Reading an antibody interface on a DUF86 protein

The target, a DUF86 domain-containing protein from unclassified Betaproteobacteria (possibly a single domain): MPRRPEELLGDVLAAVAAIRAYTREGKRAFLHNPMARDAVIARILQIGEAVKAAQAGGLELERLAPEVPWPQIAGMRDVLSHQYWRTDPEIVWAVVEKDLKPLAAAIRRIRRRRQPT

The starting antibody Fv: VH: DVQLQESGPSLVKPSQTLSLTCSVTGDSSTSGYGSWIRKFPGNRLEYMGYVSHKGLAFYNPSLKSRISITRDTSKNQYYLDLNSVTTEDTATYYCANAKLEYWGQGTLVTVSA VL: DIVLTQSPATLSVTPGNSVSLSCRASQSINRSLHWYQQKSHESPRLLIKYASESVSGIPSRFRGRGRGTRFRLSINSVETEDFGMYFCQQSYNINFTFGGGTKLEIK

This is the structural model for those sequences.
Amino acid sequence: MPRRPEELLGDVLAAVAAIRAYTREGKRAFLHNPMARDAVIARILQIGEAVKAAQAGGLELERLAPEVPWPQIAGMRDVLSHQYWRTDPEIVWAVVEKDLKPLAAAIRRIRRRRQPT
Amino acid sequence: DVQLQESGPSLVKPSQTLSLTCSVTGDSSTSGYGSWIRKFPGNRLEYMGYVSHKGLAFYNPSLKSRISITRDTSKNQYYLDLNSVTTEDTATYYCANAKLEYWGQGTLVTVSA
Amino acid sequence: DIVLTQSPATLSVTPGNSVSLSCRASQSINRSLHWYQQKSHESPRLLIKYASESVSGIPSRFRGRGRGTRFRLSINSVETEDFGMYFCQQSYNINFTFGGGTKLEIK
């Protein structure tokens, strides 16, 4: 039974929340903590899977939030799987700062508009 | 608004590395990833891949280990390296933003002995 | 890879007449289909995004429709500046692909 879009969007927000916890002590601490780097990468992969599944389930994310690079986010598993051992923590930090913050805002907006009143 | 411009050699010999630069002005560097696309003789377009804000890259599997797309954030530039070229790599090469809304003017690269 | 098949390969039309170009995807891509025009010696120009969304600066005679696997670009009352190549492109997955193109030429 495929996951419902609402559950998948919730999974994205939960993964972003976990990443915030792993990065709470800031960039410098993150760059010197390989365990935090690996945890953040794992959550980025979860986000990519959830976005890919939501798209496959028919949710038109590109139309709903065109400011987010949805194909690139959905493809993070493919990209990071091939480069995981070589990923610079600076690159991982930039994904968190530049891609995930707009993503989380967009997901919250989409969820609010889908809630029944 | 964003402007993109390709630069590099127009002629490359077989087995060498094709190296191109995309120079970006405007707000594209703050809003997304950089892409490379090429157009072969006969009007076939091929997406080559992208590079993220800080260098995370995707490559078209058809190009595999021959391709590298890298970035220098200090210069608002990103780069294409295509190794071990053959005459089949003769094409017009374009850089573009992530959504392929803004394209450079294109540069013809000919691979010949 | 998601294959996009464009038809016809060449379309001859008298200016003032209307035409419709076809793009078919090898799997459902929802509305993640975009249309480009490319004239000789120019870069591709985005005409329609997400199957049917207008693009700023593009004449309203260009219209797109479709969802899933079948998409069409309509050009009402073709003008002489419209002749050239037309490509569809999908952004449904990370490995963007293009159709083979339709050449629009004067009859």

The site is largely helical. The heavy chain meets Gln72, Asp99 and a hydrophobic patch around Val79; the light chain meets Gln55, Glu62 and Pro71. Binder residues are labelled heavy or light and numbered sequentially along each chain; unlabelled residues are the target's. All structures and binding effects here are computed, not measured. Each round modifies the baseline, the best design so far.

Q: Heavy His53 touches Lys98 and Asp99, heavy Lys54 touches Ile91 and Ala94, and heavy Glu101 has no steady contact. What do heavy His53Tyr, Lys54Gly and Glu101Asp do?

A: They bring a predicted gain and become the baseline. Heavy Tyr53 packs on Lys98, while its backbone, that of heavy Gly54, and heavy Ser52 hydrogen-bond to Asp99. Glycine may let the loop settle around this carboxylate, though no swap is isolated.

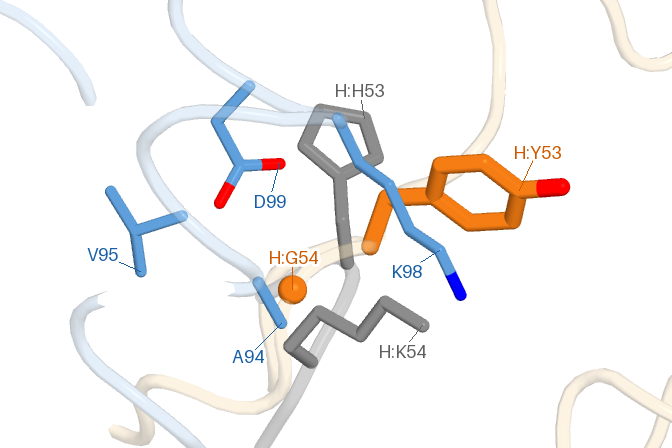
Heavy Lys54Gly and His53Tyr near Lys98 and Asp99, old binder overlaid on the new pose, with old side chains gray, new ones orange and target residues blue. Throughout, dashed lines are the polar contacts of just the one model drawn; the text follows the consensus of the predictions, so the two can differ.

Q: Heavy Tyr33 touches Pro69, Gln72 and Asp99, heavy Gly55 grazes Ile91, and light Phe96 touches Pro71. What about heavy Tyr33Asn and Gly55Asp with light Phe96Arg?

A: A large predicted loss follows, with no reliable placement on the target. Trading two aromatic rings for polar groups may cost packing.

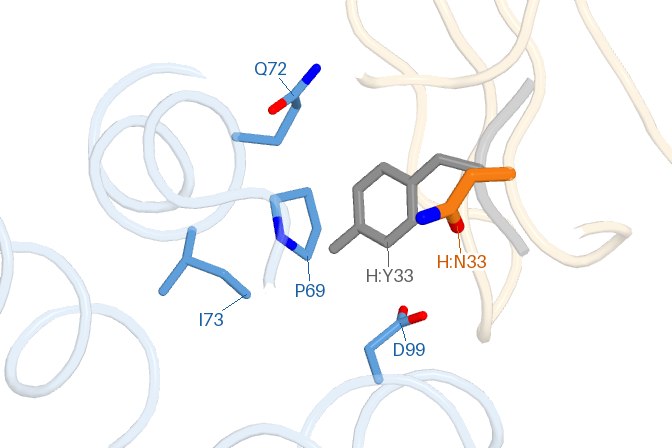
Heavy Tyr33Asn near Pro69, Gln72 and Asp99, overlaid on the earlier pose.

Q: Heavy Gly54 bonds to Asp99, light Tyr50 touches Glu62, and light Ile94 touches Gln72 and Gly75. How do heavy Gly54Gln, light Tyr50Arg and light Ile94Asn fare?

A: They are expected to hurt badly. The modelled placement is uncertain, so contacts cannot assign blame.

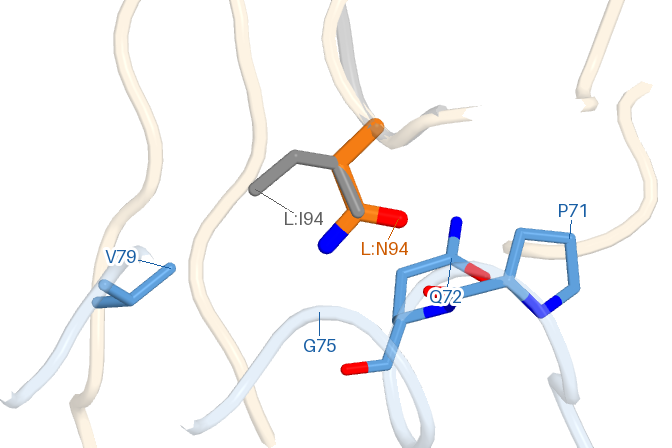
Light Ile94Asn near Pro71, Gln72 and Gly75, overlaid on the earlier pose.

Q: Heavy Tyr50 rests against Gln72. What does heavy Tyr50Gly do?

A: It is expected to help and becomes the baseline. Glycine makes no steady contact, but heavy Leu56 regains Ile91 and light Ser32 bonds to Glu62. Removing the ring may let this version of the interface reseat.

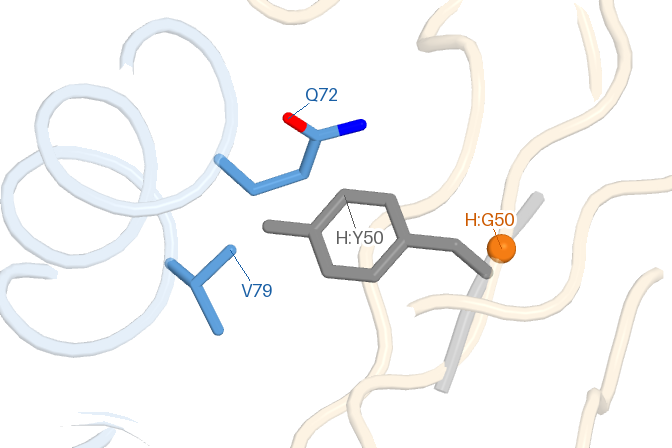
Heavy Tyr50Gly beside Gln72 and Val79.

Q: Heavy Gly54 bonds to Asp99, heavy Gly55 grazes Ile91, and light Ile94 touches Pro71, Gln72 and Gly75. What follows heavy Gly54Lys and Gly55Ala with light Ile94Ala?

A: The set is predicted to be highly deleterious, leaving no dependable pose. The starting design accommodates heavy Lys54, so a stiffer turn or lost light-chain packing may contribute.

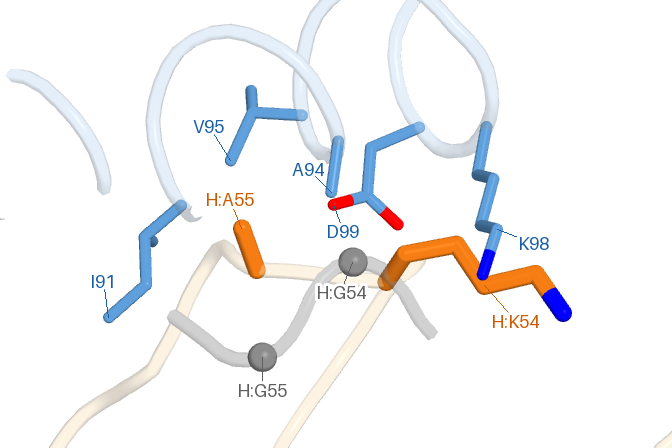
Heavy Gly54Lys and Gly55Ala near Ile91, Ala94 and Asp99, overlaid on the earlier pose.

Q: Heavy Tyr33, light Tyr50 and light Phe96 touch Gln72, Glu62 and Pro71, respectively. What about heavy Tyr33His, light Tyr50Ile and light Phe96His?

A: This is expected to be a weaker binder. Heavy His33 packs on Pro69 instead, light Ile50 touches Glu62 and Arg63, and light His96 keeps Pro71. Heavy Ala98 loses its backbone bond to Gln72, suggesting a looser grip there.

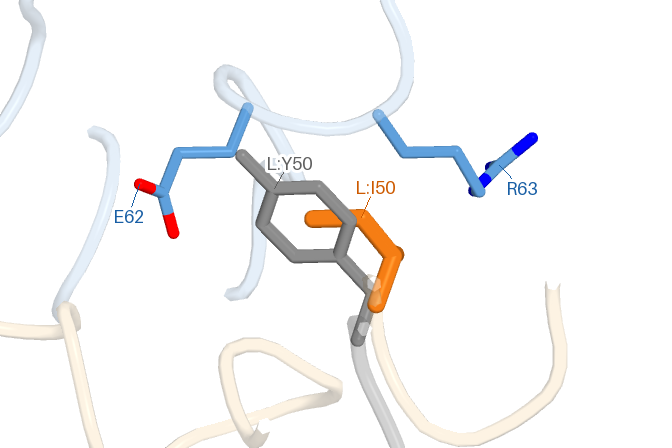
Light Tyr50Ile beside Glu62 and Arg63.

Q: Light Tyr50 lies against Glu62. What does light Tyr50Lys do alone?

A: It is predicted to be harmful. Lysine touches Glu62 without forming a salt bridge, and light Ser32 and Ser91 lose their bonds to it. A flexible chain may replace the ring's packing poorly, despite its complementary charge.

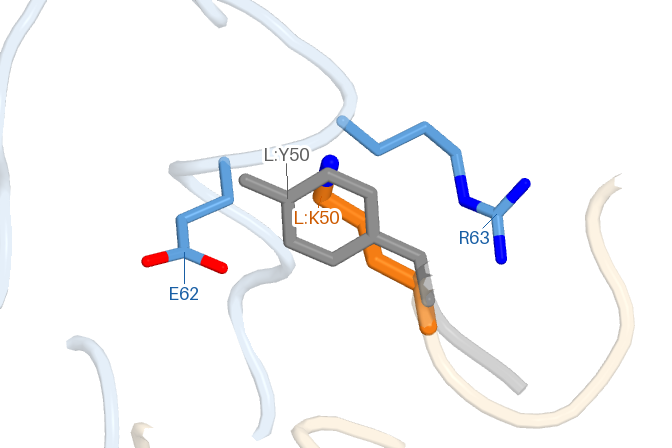
Light Tyr50Lys beside Glu62 and Arg63.

Q: Heavy Leu56 touches Met76, Val79, Leu80, Ile91 and Val95; light Tyr50 touches Glu62 and light Tyr92 touches Gln55. How do heavy Leu56Ile, light Tyr50Met and light Tyr92Ile fare?

A: The predicted loss is large. Heavy Ile56 keeps only Val79 and Val95, light Met50 keeps Glu62, and light Ile92 loses contact. Branching nearer the backbone plausibly makes isoleucine fit the hydrophobic patch poorly.

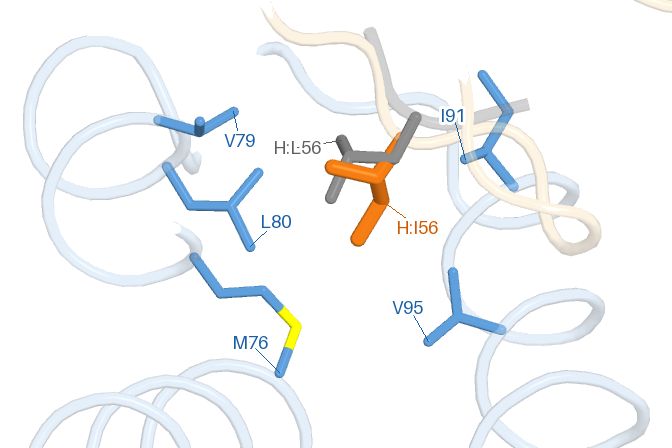
Heavy Leu56Ile among Met76, Val79, Leu80, Ile91 and Val95.

Q: Light Tyr92 packs against Gln55. What comes of light Tyr92Trp?

A: It is predicted to be neutral and is not kept. Tryptophan touches Lys52, Gln55 and Ala56, and its backbone bonds to Lys52. Losing the light Ser32 and Ser91 bonds to Glu62 may offset this.

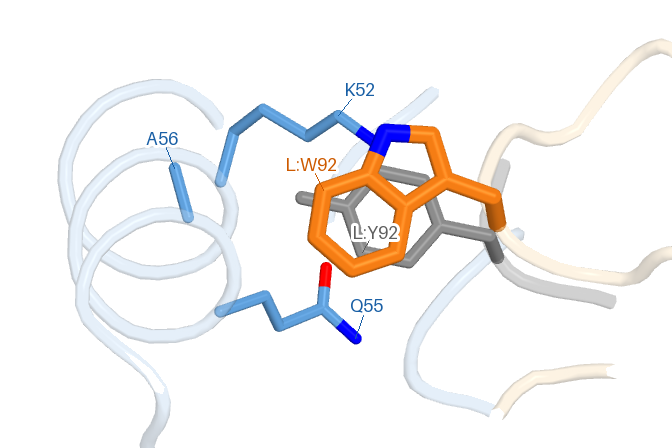
Light Tyr92Trp beside Lys52, Gln55 and Ala56.

Q: Heavy Tyr53 engages Lys98 and Asp99, light Tyr50 touches Glu62, and light Tyr92 touches Gln55. What about heavy Tyr53Gly, light Tyr50Arg and light Tyr92Val?

A: Together they are predicted to be harmless, and the baseline stays. Heavy Gly53 keeps the backbone bond to Asp99, while light Val92 loses contact. Light Arg50 forms a salt bridge with Glu62, perhaps compensating for lost packing and serine bonds.

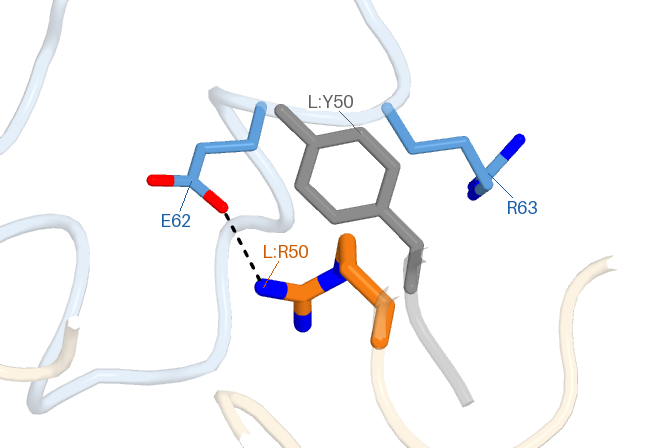
Light Tyr50Arg beside Glu62 and Arg63.

Q: Light Ser91 hydrogen-bonds to Glu62. What does light Ser91His change?

A: Little change is predicted, so the baseline stands. Histidine keeps the bond and adds packing; apparently either polar side chain serves.

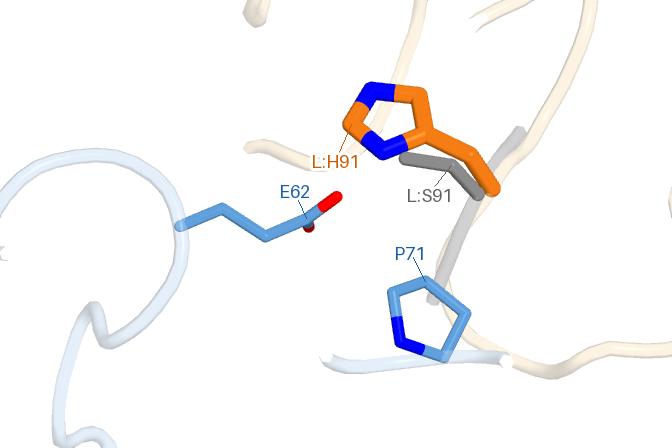
Light Ser91His beside Glu62 and Pro71.

Q: Heavy Ser52 hydrogen-bonds to Asp99. What follows heavy Ser52Ile?

A: It is expected to hurt. Isoleucine packs on Gln72 and Val79, but both heavy 52 and heavy Tyr53 lose their bonds to Asp99. Its branched shape may displace the loop.

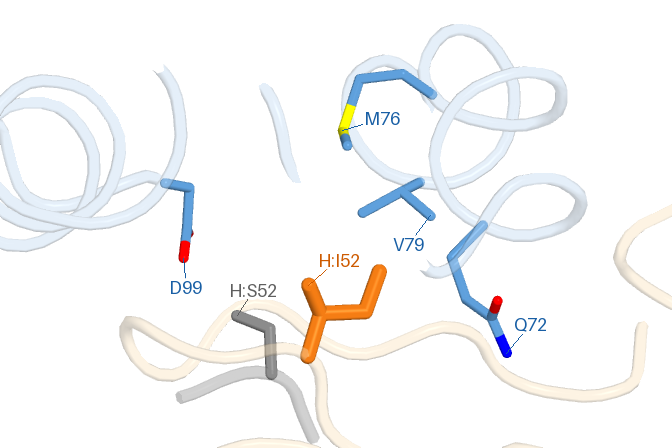
Heavy Ser52Ile near Gln72, Val79 and Asp99.

Q: Heavy Gly54 bonds to Asp99, light Arg31 grazes Glu60, and light Ser32 bonds to Glu62. How do heavy Gly54Val, light Arg31Thr and light Ser32Leu fare?

A: They give a predicted loss. Heavy Val54 packs on Ala94 and Lys98, light Thr31 grazes Arg63, and light Leu32 touches Gln55 and Glu62. Heavy 52 through 54 all lose their Asp99 bonds, a likely cause.

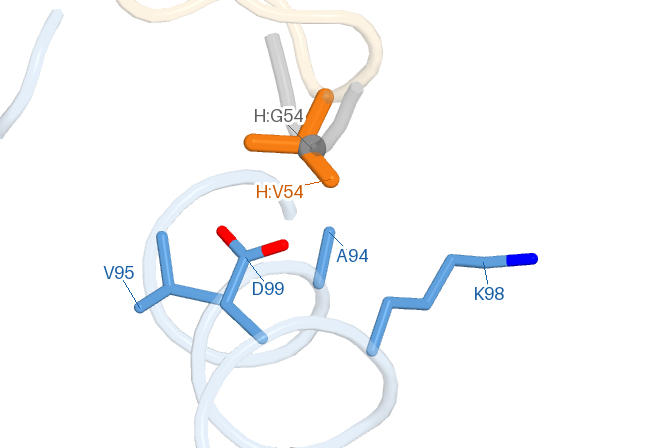
Heavy Gly54Val near Ala94, Lys98 and Asp99.

Q: Heavy Gly54 bonds to Asp99, while light Tyr50 and Ser91 engage Glu62. What about heavy Gly54Ile, light Tyr50Lys and light Ser91Asn?

A: A much weaker binder is expected, with no trustworthy placement. Light Lys50 is already unfavorable alone, and isoleucine may additionally crowd the loop beside Asp99.

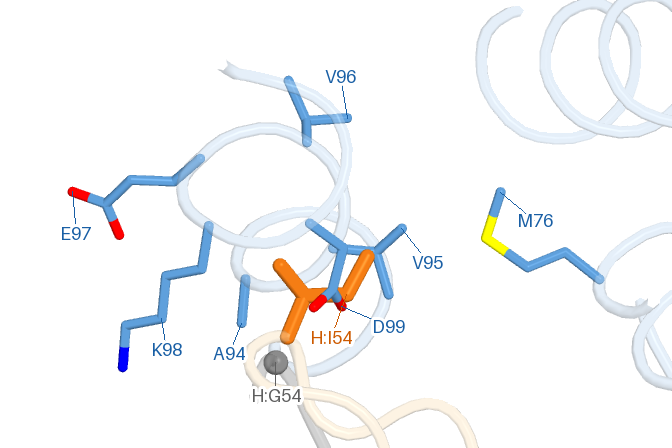
Heavy Gly54Ile near Ala94, Lys98 and Asp99, overlaid on the earlier pose.

Q: Heavy Ser29 and Gly50 lack steady contacts, and heavy Ser52 bonds to Asp99. What do heavy Ser29Val, Gly50Tyr and Ser52Phe do?

A: They are predicted to be beneficial and become the baseline. The pose shifts: heavy Phe52 packs on Gln72, Ile73, Met76 and Asp99, heavy Tyr50 again meets Gln72, and heavy Val29 makes no steady contact. Unlike isoleucine, the flat ring may add packing while sparing the loop's backbone bonds, though its contribution is not isolated.

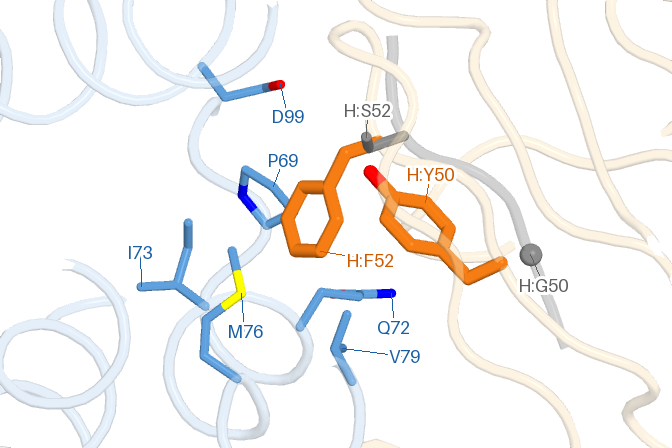
Heavy Ser52Phe and Gly50Tyr near Gln72, Ile73, Met76 and Asp99.

This design is the overall best, with a confidently modelled interface and a large predicted gain over the start: VH: DVQLQESGPSLVKPSQTLSLTCSVTGDSVTSGYGSWIRKFPGNRLEYMGYVFYGGLAFYNPSLKSRISITRDTSKNQYYLDLNSVTTEDTATYYCANAKLDYWGQGTLVTVSA VL: DIVLTQSPATLSVTPGNSVSLSCRASQSINRSLHWYQQKSHESPRLLIKYASESVSGIPSRFRGRGRGTRFRLSINSVETEDFGMYFCQQSYNINFTFGGGTKLEIK

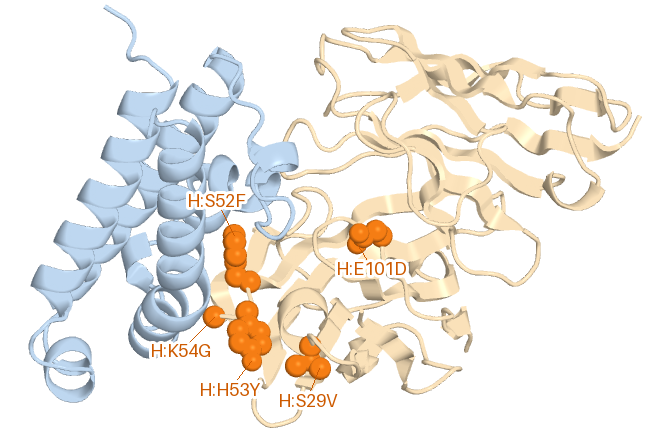
The final complex, target pale blue and binder pale orange, with side chains that differ from the start as orange spheres.

It carries heavy Ser29Val, Ser52Phe, His53Tyr, Lys54Gly and Glu101Asp, with the light chain unchanged.

The predictions favor backbone hydrogen bonds from heavy 53 and Gly54 to Asp99, heavy Leu56 in the hydrophobic patch, and heavy Phe52 alongside Tyr50 at Gln72. On the light chain, they favor retaining Tyr50 against Glu62, hydrophobic Ile94 near Gly75 and aromatic Phe96 on Pro71, while positions 91 and 92 look more permissive. They disfavor heavy Ile52 and light Lys50. On evidence from combined swaps only, they also argue against enlarging heavy Gly54 or Gly55 and replacing heavy Tyr33 or Leu56.